Antibody Fv variants against the PH domain of Schizosaccharomyces pombe protein C19A8.02

A binder to this site must accommodate two kinds of chemistry: strands that place aromatic and aliphatic side chains among charged ones, and loops rich in small polar residues. It has to cover the nonpolar groups while compensating any polar group that it shields from water. The target is the PH domain of the uncharacterized S. pombe protein C19A8.02, and the binder is an antibody Fv of 237 residues. All structures and binding effects are computed, not measured.

Target sequence: ATKRQGWLLRNISSSKADNKAIWRKYWFFVDNGYVGYLINDANGGVFESEKIGVLLCKFSVLPSNHRKFCFQIKTKSVSYILQAETHMEMLEWGSVINNARE

Starting design: VH: EVQLVQSGAEVKKPGASVKVSCKASGYTNTKLWTHWVRQAPGQGLEWIGGIRLSNGETKYRQKFQGRVTMTADTSTSTVYMELSSLRSEDTAVYYCARIPYDKDTGELIYGLGVWGQGTLVTVSS VL: DVQVTQSPSSLSASVGDRVTITCRSSQSLLDSNGINLLSWYLHKPGKAPQLLIYEASILASGVPDRFSGSGSGTDFTLTISSLQPEDFATYYCMQLRSSPYTFGQGTKVEIK

A model of the two together, with the target as the first chain:
């Protein structure tokens, strides 16, 4: 399969001293050779994030010391640190990323 | 980052219309909404409505439906709010405001974090 | 429509006092993503409102840490741990859960 969509938790780094590591739920997608997610516009609608070409992405499984099923989708300039609900779901995201590259 | 600059103060007679502009400078995501909020003397903050810059979609508080029109000019990153059939109770400071977008993280900051300086509209006979 | 109601409408306090302001919503402000779409603002005459707290509990950039927010669903609180001279102002909560968006009626914090 070369497309997939679903909920993933994303680690959002904080730029403020009072913020801690924050995990926020986003609807991610891989479609038509691009990776992106939907942003709630706070007005009953959504819009797409900036998208990244799958050909530029590298999928990596992250250590499970504190959080299970974490993975990274990374380019030279962009990195998403994500968590799936299950091990199988994490692997399915990896498979779709790798297949879409081909 | 984003700054919102509004047009200057206006004095109008009852029954007239007023059109207030709100120009964004700096990074703008045209898929985000620009909101209009007013405060009449001695009153609290009141949401009027909003407009999405990219496609001109609008939402208005029912109280203003039929009297307010919001428009957008993407080429100048400017939105406008026109309020017609003005009454004395429309005397207020009118603000445009936006939900900030952090371009580095791709995160919305769900609150009105960017405000214009306000435009006083005075309606008097 | 979602209504938000603040309490109290006004209060008198001295510098150094702990101040709490409550905001109650007629409907839950928790969205499907687990975000409480409630924000707090400070407003002084002649100036634009200033965002203090977003998503019920997250401190906005540049806002002193004496401000904090708490609550979820329908009941929310803004706390100023030690009131400073610049904190005498009117405070508003605002819901962003459902259009039309609504502000509380405001809480005026005055010097005693």
């Amino acid at each position: 399969a070369t497309k997939r969509q679903g909920w993933l938790l994303r680690n959002i780094s904080s730029s403020k001293a009072d913020n801690k590591a924050i995990w926020r739920k986003y609807w991610f997608f891989v479609d038509n050779g691009y990776v992106g997610y939907l942003i709630n516009d706070a007005n009953g609608g959504v819009f797409e994030s900036e998208k990244i070409g799958v050909l530029l992405c590298k999928f990596s499984v992250l250590p499970s010391n504190h959080r299970k099923f974490c993975f990274q989708i990374k380019t030279k300039s962009v990195s998403y640190i994500l968590q799936a609900e299950t091990h199988m779901e994490m692997l399915e995201w990896g498979s779709v990323i790798n297949n879409a590259r081909e | 980052e984003v700054q919102l600059v509004q047009s200057g103060a206006e004095v109008k007679k009852p029954g007239a219309s007023v059109k207030v502009s709100c120009k964004a400078s700096g990074y703008t995501n045209t898929k985000l909404w620009t909101h209009w909020v007013r405060q009449a003397p001695g009153q609290g903050l009141e949401w009027i409505g909003g407009i999405r810059l990219s496609n001109g979609e609008t939402k208005y508080r029912q109280k203003f439906q039929g009297r307010v029109t919001m428009t957008a000019d993407t080429s100048t990153s400017t939105v406008y709010m026109e309020l017609s059939s003005l009454r004395s109770e429309d005397t207020a400071v009118y603000y445009c405001a936006r939900i900030p977008y952090d371009k580095d993280t791709g995160e919305l900051i769900y609150g009105l974090g960017v405000w214009g300086q306000g435009t006083l509209v005075t309606v008097s006979s | 429509d979602v209504q938000v109601t603040q309490s109290p409408s006004s209060l008198s306090a001295s510098v150094g006092d702990r101040v709490t302001i409550t905001c109650r919503s007629s409907q839950s402000l928790l969205d499907s993503n687990g975000i409480n779409l409630l924000s707090w603002y400070l407003h002084k005459p002649g100036k634009a409102p200033q965002l203090l707290i977003y998503e019920a509990s997250i401190l906005a950039s540049g806002v002193p840490d004496r401000f904090s927010g708490s609550g979820s669903g329908t009941d929310f609180t803004l706390t100023i741990s030690s009131l400073q001279p610049e904190d005498f102002a009117t405070y508003y909560c605002m819901q962003l859960r459902s259009s039309p968006y609504t502000f509380g009626q405001g809480t005026k914090v005055e010097i005693k």

Numbering is sequential along each chain and follows no antibody scheme. Binder residues are marked heavy or light, and unmarked residues belong to the target. Each mutant is built on and compared with the reference, the best design up to that point.

With L to K at heavy position 108, the predicted grip on the target loosens greatly. In the reference, this CDR-H3 leucine lies against I39, D41 and F47 and has a backbone hydrogen bond with R24. The mutant cannot be placed reliably, so its contacts are unknown. A likely cause is the cost of burying a charge against the nonpolar I39 and F47.

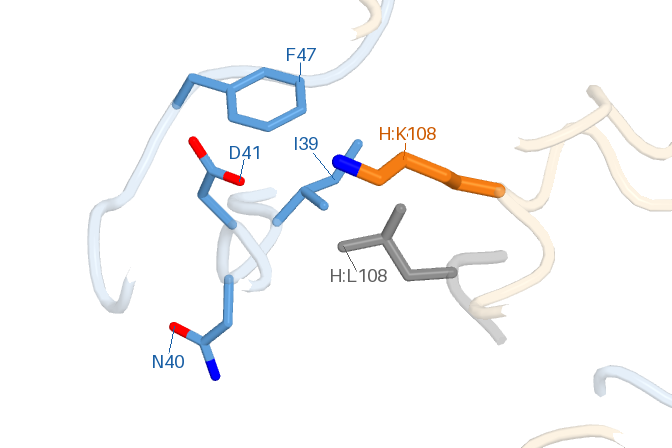
L to K at heavy position 108, with the old side chain gray, the new one orange, and target I39, N40, D41 and F47 blue. The close-ups each come from a single predicted structure, whose polar contacts are dashed; only those that persist from model to model count as bonds in the text.

Benchmarked against the reference, W to Y at heavy position 33 ranks about equally for predicted binding. The CDR-H1 tryptophan hydrogen-bonds to D41 and rests against D41 and N43. Tyrosine keeps only the N43 contact, and heavy K59 loses a hydrogen bond to N43, suggesting that these polar links are dispensable.

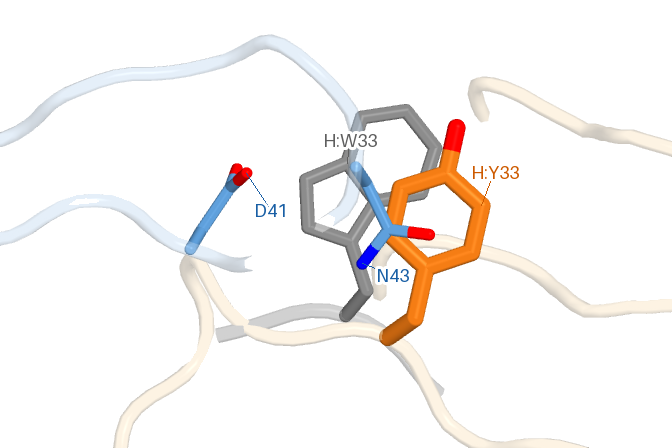
W to Y at heavy position 33, with target D41 and N43.

S to E at light position 61 has no appreciable computed effect on binding. The CDR-L2 serine only grazes K16, and glutamate, despite its complementary charge, finds no lasting partner.

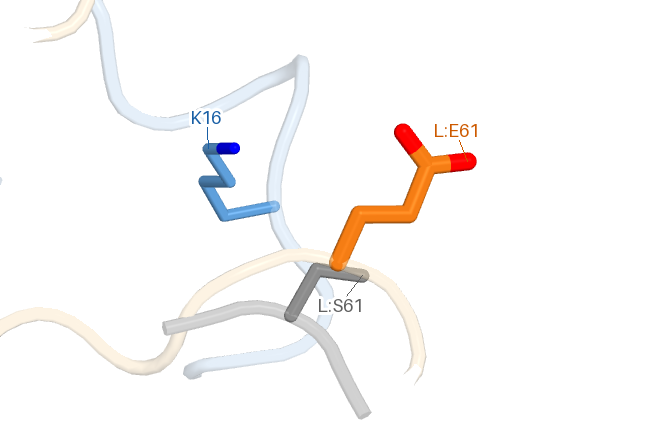
S to E at light position 61, with target K16.

For binding to the target, K to F at heavy position 31 is predicted to be inconsequential. Both side chains lie against F47 from CDR-H1, and light N33 gains a hydrogen bond to the K25 backbone. The methylene groups of lysine may already supply what an aromatic ring can offer here.

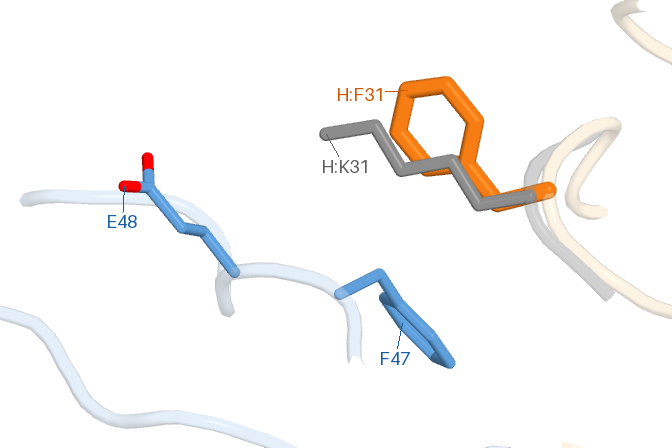
K to F at heavy position 31, with target F47 and E48.

Given S to D at light position 61, the mutant is expected to bind about as well as the reference. Like glutamate, aspartate gives up the marginal contact with K16 and forms no stable replacement, so neither length of acid engages the lysine.

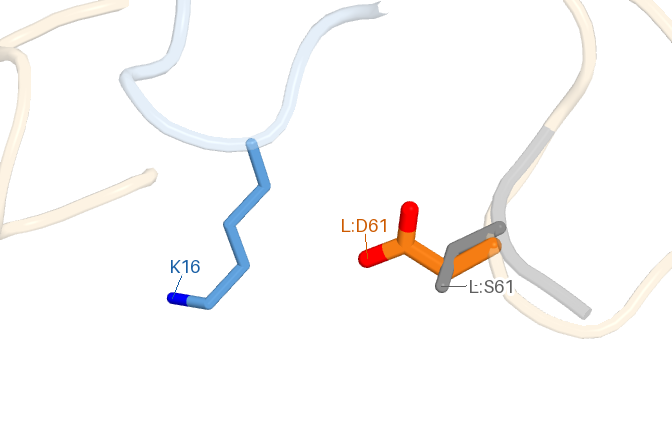
S to D at light position 61, with target K16.

With A to D at light position 60, the modelled grip neither tightens nor loosens. Neither residue at this CDR-L2 position keeps contact with the target, and the added charge probably remains in water.

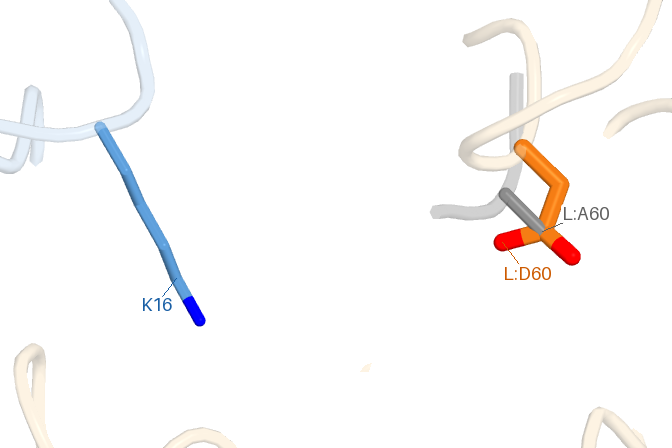
A to D at light position 60, with target K16.

Compared with the reference, still the starting design, T to Q at heavy position 105 ranks far higher for predicted binding. The CDR-H3 threonine has a backbone hydrogen bond with R10 and leans on I12. Glutamine leaves I12, keeps the R10 bond, and adds a backbone hydrogen bond with Y37 and a hydrogen bond to S13. Light N33 also gains a bond to the K25 backbone. A longer side chain without threonine's beta branch may let the loop settle better against the strands. This mutant becomes the reference.

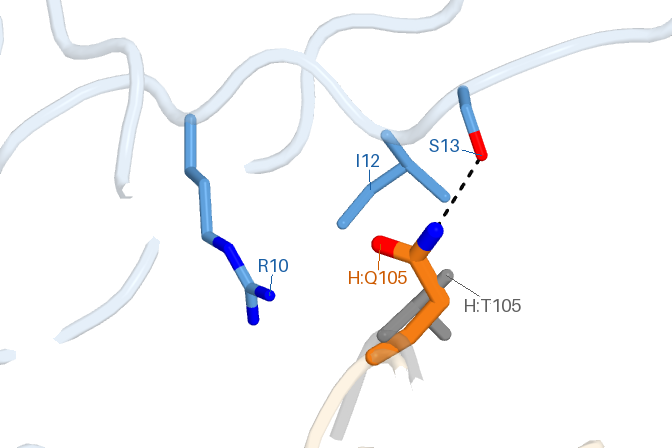
T to Q at heavy position 105, with target R10, I12 and S13.

Y to H at light position 101 is computed to be favorable for binding. The CDR-L3 tyrosine hydrogen-bonds to the backbones of A42 and N43, and both bonds to and presses against N43 itself. Histidine retains just the bonds to the A42 backbone and the N43 side chain, while light N33 comes to rest on K25. The smaller ring may allow the light chain to seat better, although the local contacts alone do not explain the gain. The mutation is carried forward.

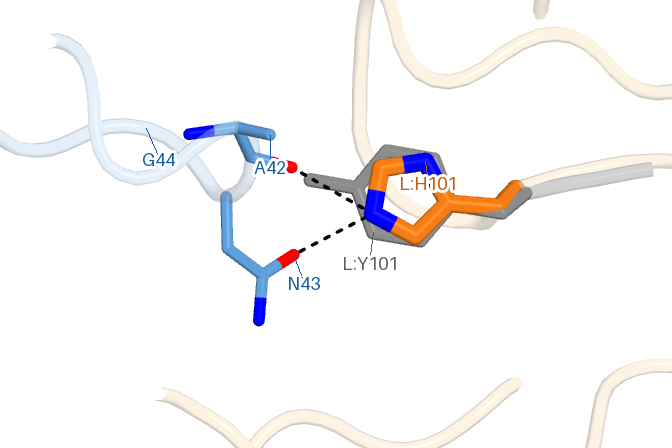
Y to H at light position 101, with target A42, N43 and G44.

For predicted binding, E to I at heavy position 107 is beneficial. In the current reference, this CDR-H3 glutamate forms a salt bridge with R24 and a hydrogen bond to Y26. Isoleucine exchanges these for nonpolar contact with I12. The polar bonds plausibly fail to repay the cost of stripping water from the carboxylate, whereas two aliphatic side chains benefit from excluding it. The mutation joins heavy Q105 and light H101 in the reference.

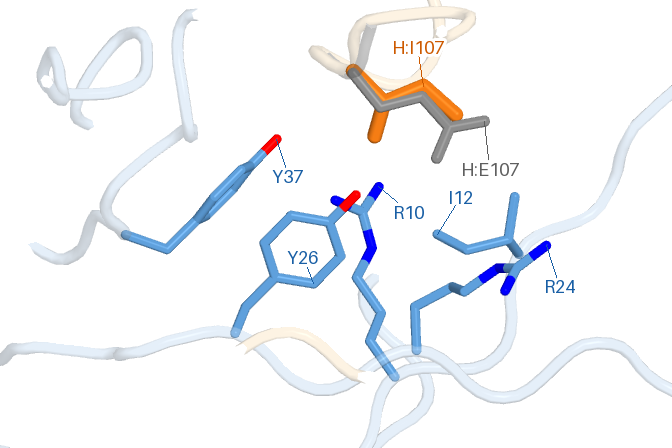
E to I at heavy position 107, with target R10, I12, R24, Y26 and Y37.

Given G to Y at heavy position 106, the mutant is expected to roughly equal the reference in binding. The backbone hydrogen bond with Y37 persists, and the new CDR-H3 side chain meets E50 and V78 and hydrogen-bonds to S77. Light L59 also gains a backbone hydrogen bond with S15. The contacts do not explain why this wider footprint brings no advantage, and glycine is retained.

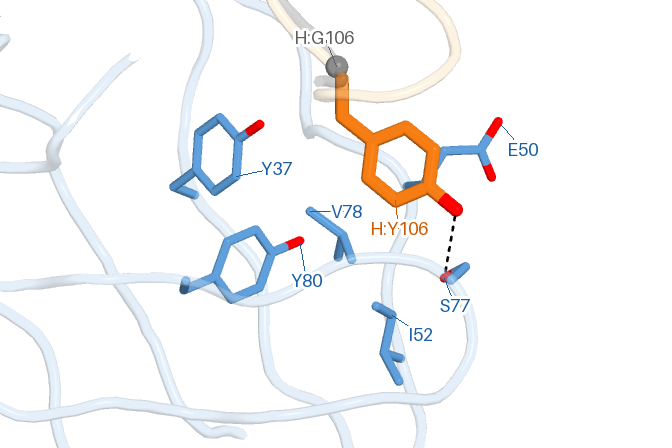
G to Y at heavy position 106, with target Y37, E50, S77 and V78.

With L to I at light position 59, the predicted grip is essentially unchanged. The CDR-L2 leucine skims A17 and isoleucine skims S15 and K16, so one glancing contact replaces another.

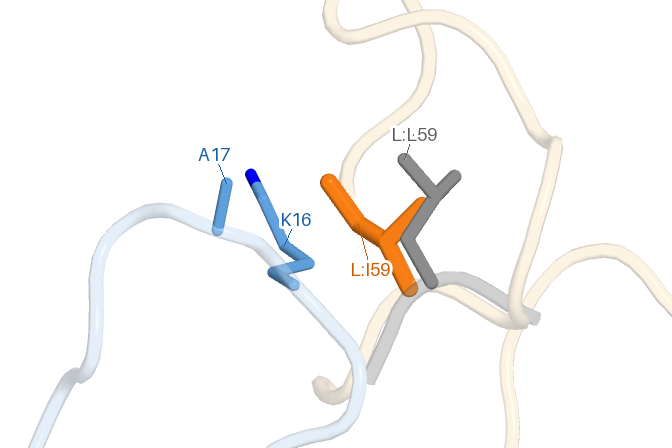
L to I at light position 59, with target K16 and A17.

Set against the reference, L to V at light position 96 ranks about level for computed binding. The CDR-L3 leucine scarcely reaches A42, whereas valine sits against it. Elsewhere, light Y54 hydrogen-bonds to S15, light L59 meets K16 and light H101 rests on N43, but these additions apparently contribute little.

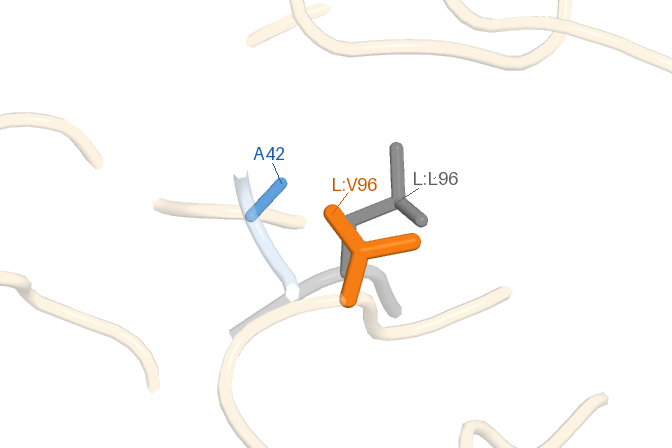
L to V at light position 96, with target A42.

R to S at heavy position 52 is predicted to have little or no effect on binding. The CDR-H2 arginine forms a salt bridge with D41, while serine has no persistent partner. Packing also lapses between heavy L32 and F47, heavy K59 and N43, and heavy L108 and D41. The salt bridge may be worth little more than the hydration it displaces.

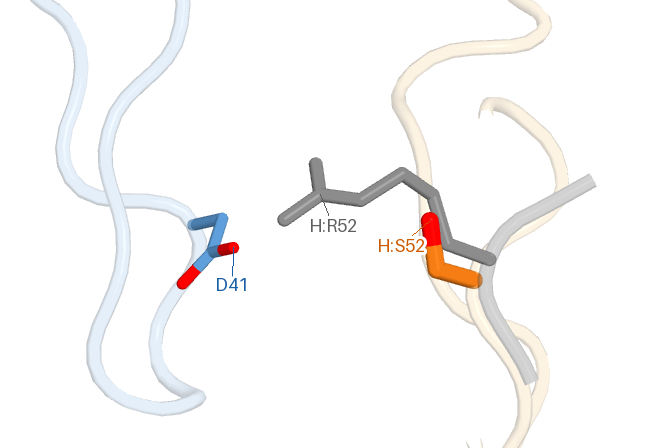
R to S at heavy position 52, with target D41.

For binding to the target, Q to D at heavy position 105 is predicted to be harmful. In this reference, glutamine lies against S13 and hydrogen-bonds to its backbone. Aspartate touches S15 instead, although the backbone bonds with R10 and Y37 survive. Heavy I107 gains contact with R10 and heavy Y110 with R24, but heavy K59 loses its packing with N43, heavy L108 its packing with D41, and light N33 its backbone-to-backbone bond with K25. A short, charged side chain may be costly to desolvate here and may shift the surrounding interface. Glutamine stays.

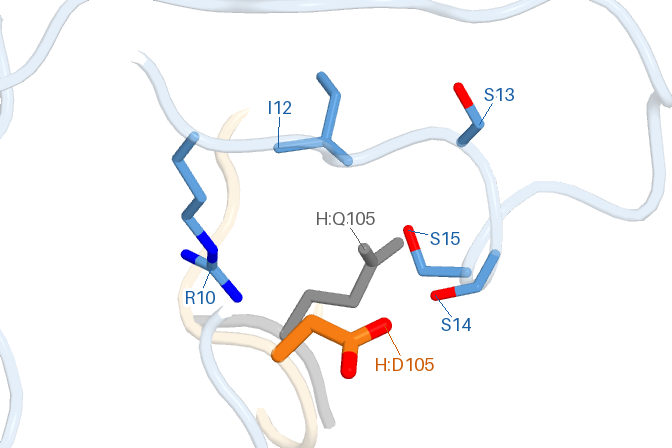
Q to D at heavy position 105, with target R10, I12, S13, S14 and S15.

Given S to D at light position 32, binding is expected to be on a par with the reference. The CDR-L1 serine has a backbone hydrogen bond with K25, whereas aspartate only brushes W7 and K25. That bond therefore seems expendable.

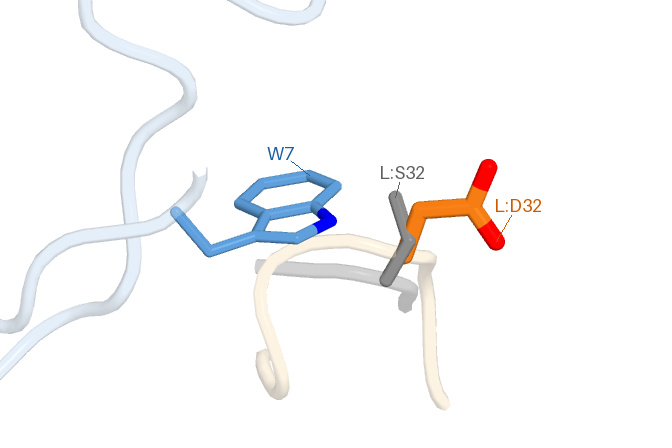
S to D at light position 32, with target W7.

With R to A at heavy position 52, the computed grip stays about the same. The D41 salt bridge disappears without replacement, heavy L108 again parts from D41, and light L59 picks up K16. The agreement with serine supports a small net contribution from this charge pair.

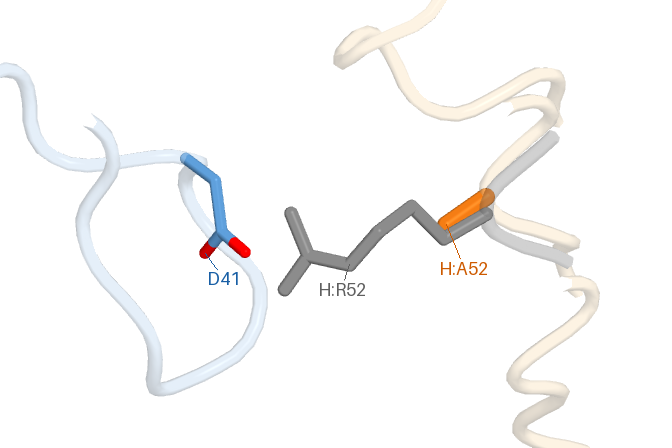
R to A at heavy position 52, with target D41.

Benchmarked against the reference, Q to L at heavy position 105 ranks about equally for predicted binding. Leucine preserves the backbone bonds with R10 and Y37 but lacks glutamine's contacts with S13, so those are unlikely to be essential. Since aspartate also preserves the backbone bonds, they cannot be the whole explanation. Glutamine and leucine are both uncharged and unbranched at the beta carbon, a combination that neither threonine nor aspartate offers.

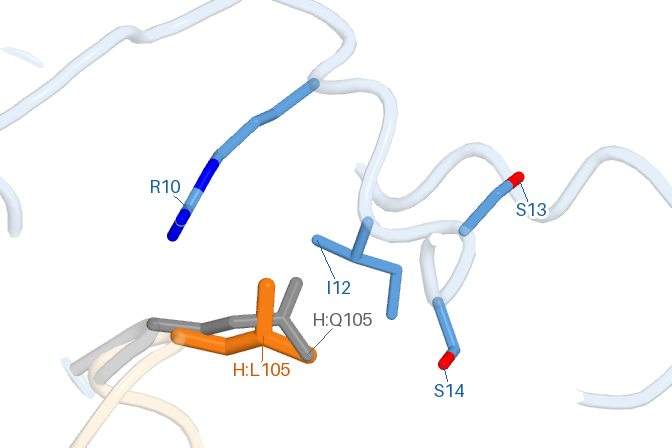
Q to L at heavy position 105, with target R10, I12, S13 and S14.

Y to H at light position 54 is neutral for modelled binding. This framework tyrosine has only a slight contact with S14 in the reference, and histidine holds none, so there is probably little to lose.

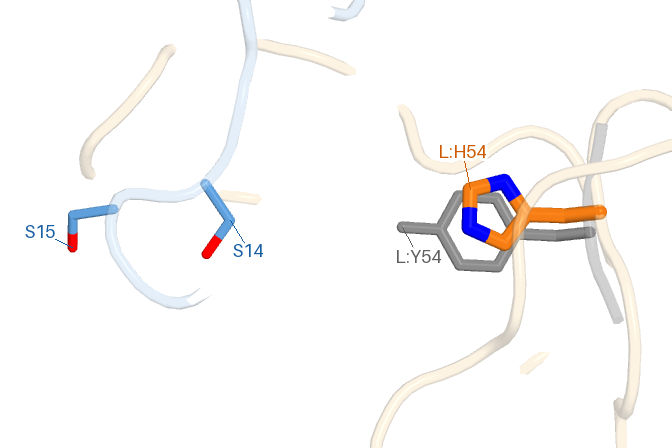
Y to H at light position 54, with target S14 and S15.

The best design of the series combines T to Q at heavy position 105, E to I at heavy position 107 and Y to H at light position 101. It ranks far above the start for predicted binding, and its interface is modelled with confidence.

Final design: VH: EVQLVQSGAEVKKPGASVKVSCKASGYTNTKLWTHWVRQAPGQGLEWIGGIRLSNGETKYRQKFQGRVTMTADTSTSTVYMELSSLRSEDTAVYYCARIPYDKDQGILIYGLGVWGQGTLVTVSS VL: DVQVTQSPSSLSASVGDRVTITCRSSQSLLDSNGINLLSWYLHKPGKAPQLLIYEASILASGVPDRFSGSGSGTDFTLTISSLQPEDFATYYCMQLRSSPHTFGQGTKVEIK

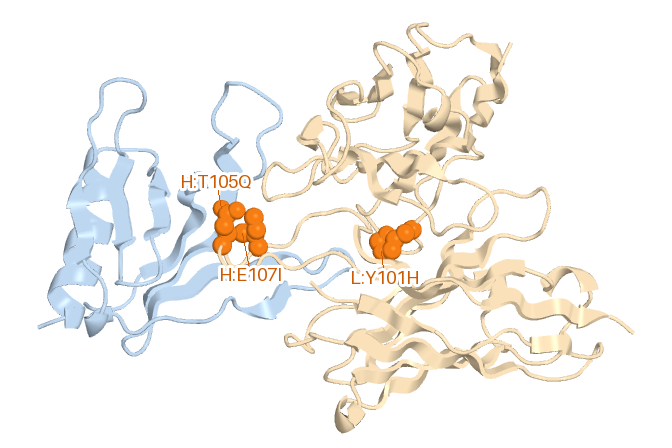
The whole final complex, with the target pale blue, the binder pale orange and the side chains that differ from the start as orange spheres.

The predictions favor an interface centered on CDR-H3. Heavy position 105 suits an uncharged side chain without a beta branch, such as glutamine or leucine, alongside backbone hydrogen bonds with R10 and Y37. Heavy positions 107 and 108 suit aliphatic residues, with isoleucine against I12 and leucine against I39 and F47. At light position 101, the compact, hydrogen-bonding histidine is preferred to tyrosine beside A42 and N43. Heavy Y110 at N40 and A42, light N33 at K25 and light E55 at R24 surround this core, but their preferences are untested.

The predictions disfavor charge in this stretch of CDR-H3, specifically aspartate at heavy position 105, glutamate at heavy position 107 and, above all, lysine at heavy position 108. They are largely indifferent to acids added at the light-chain rim, aromatic rings at heavy positions 31 and 106, and removal of the salt bridge with D41. What they favor is a CDR-H3 that hydrogen-bonds along the target's strands and covers its nonpolar side chains with nonpolar ones of its own.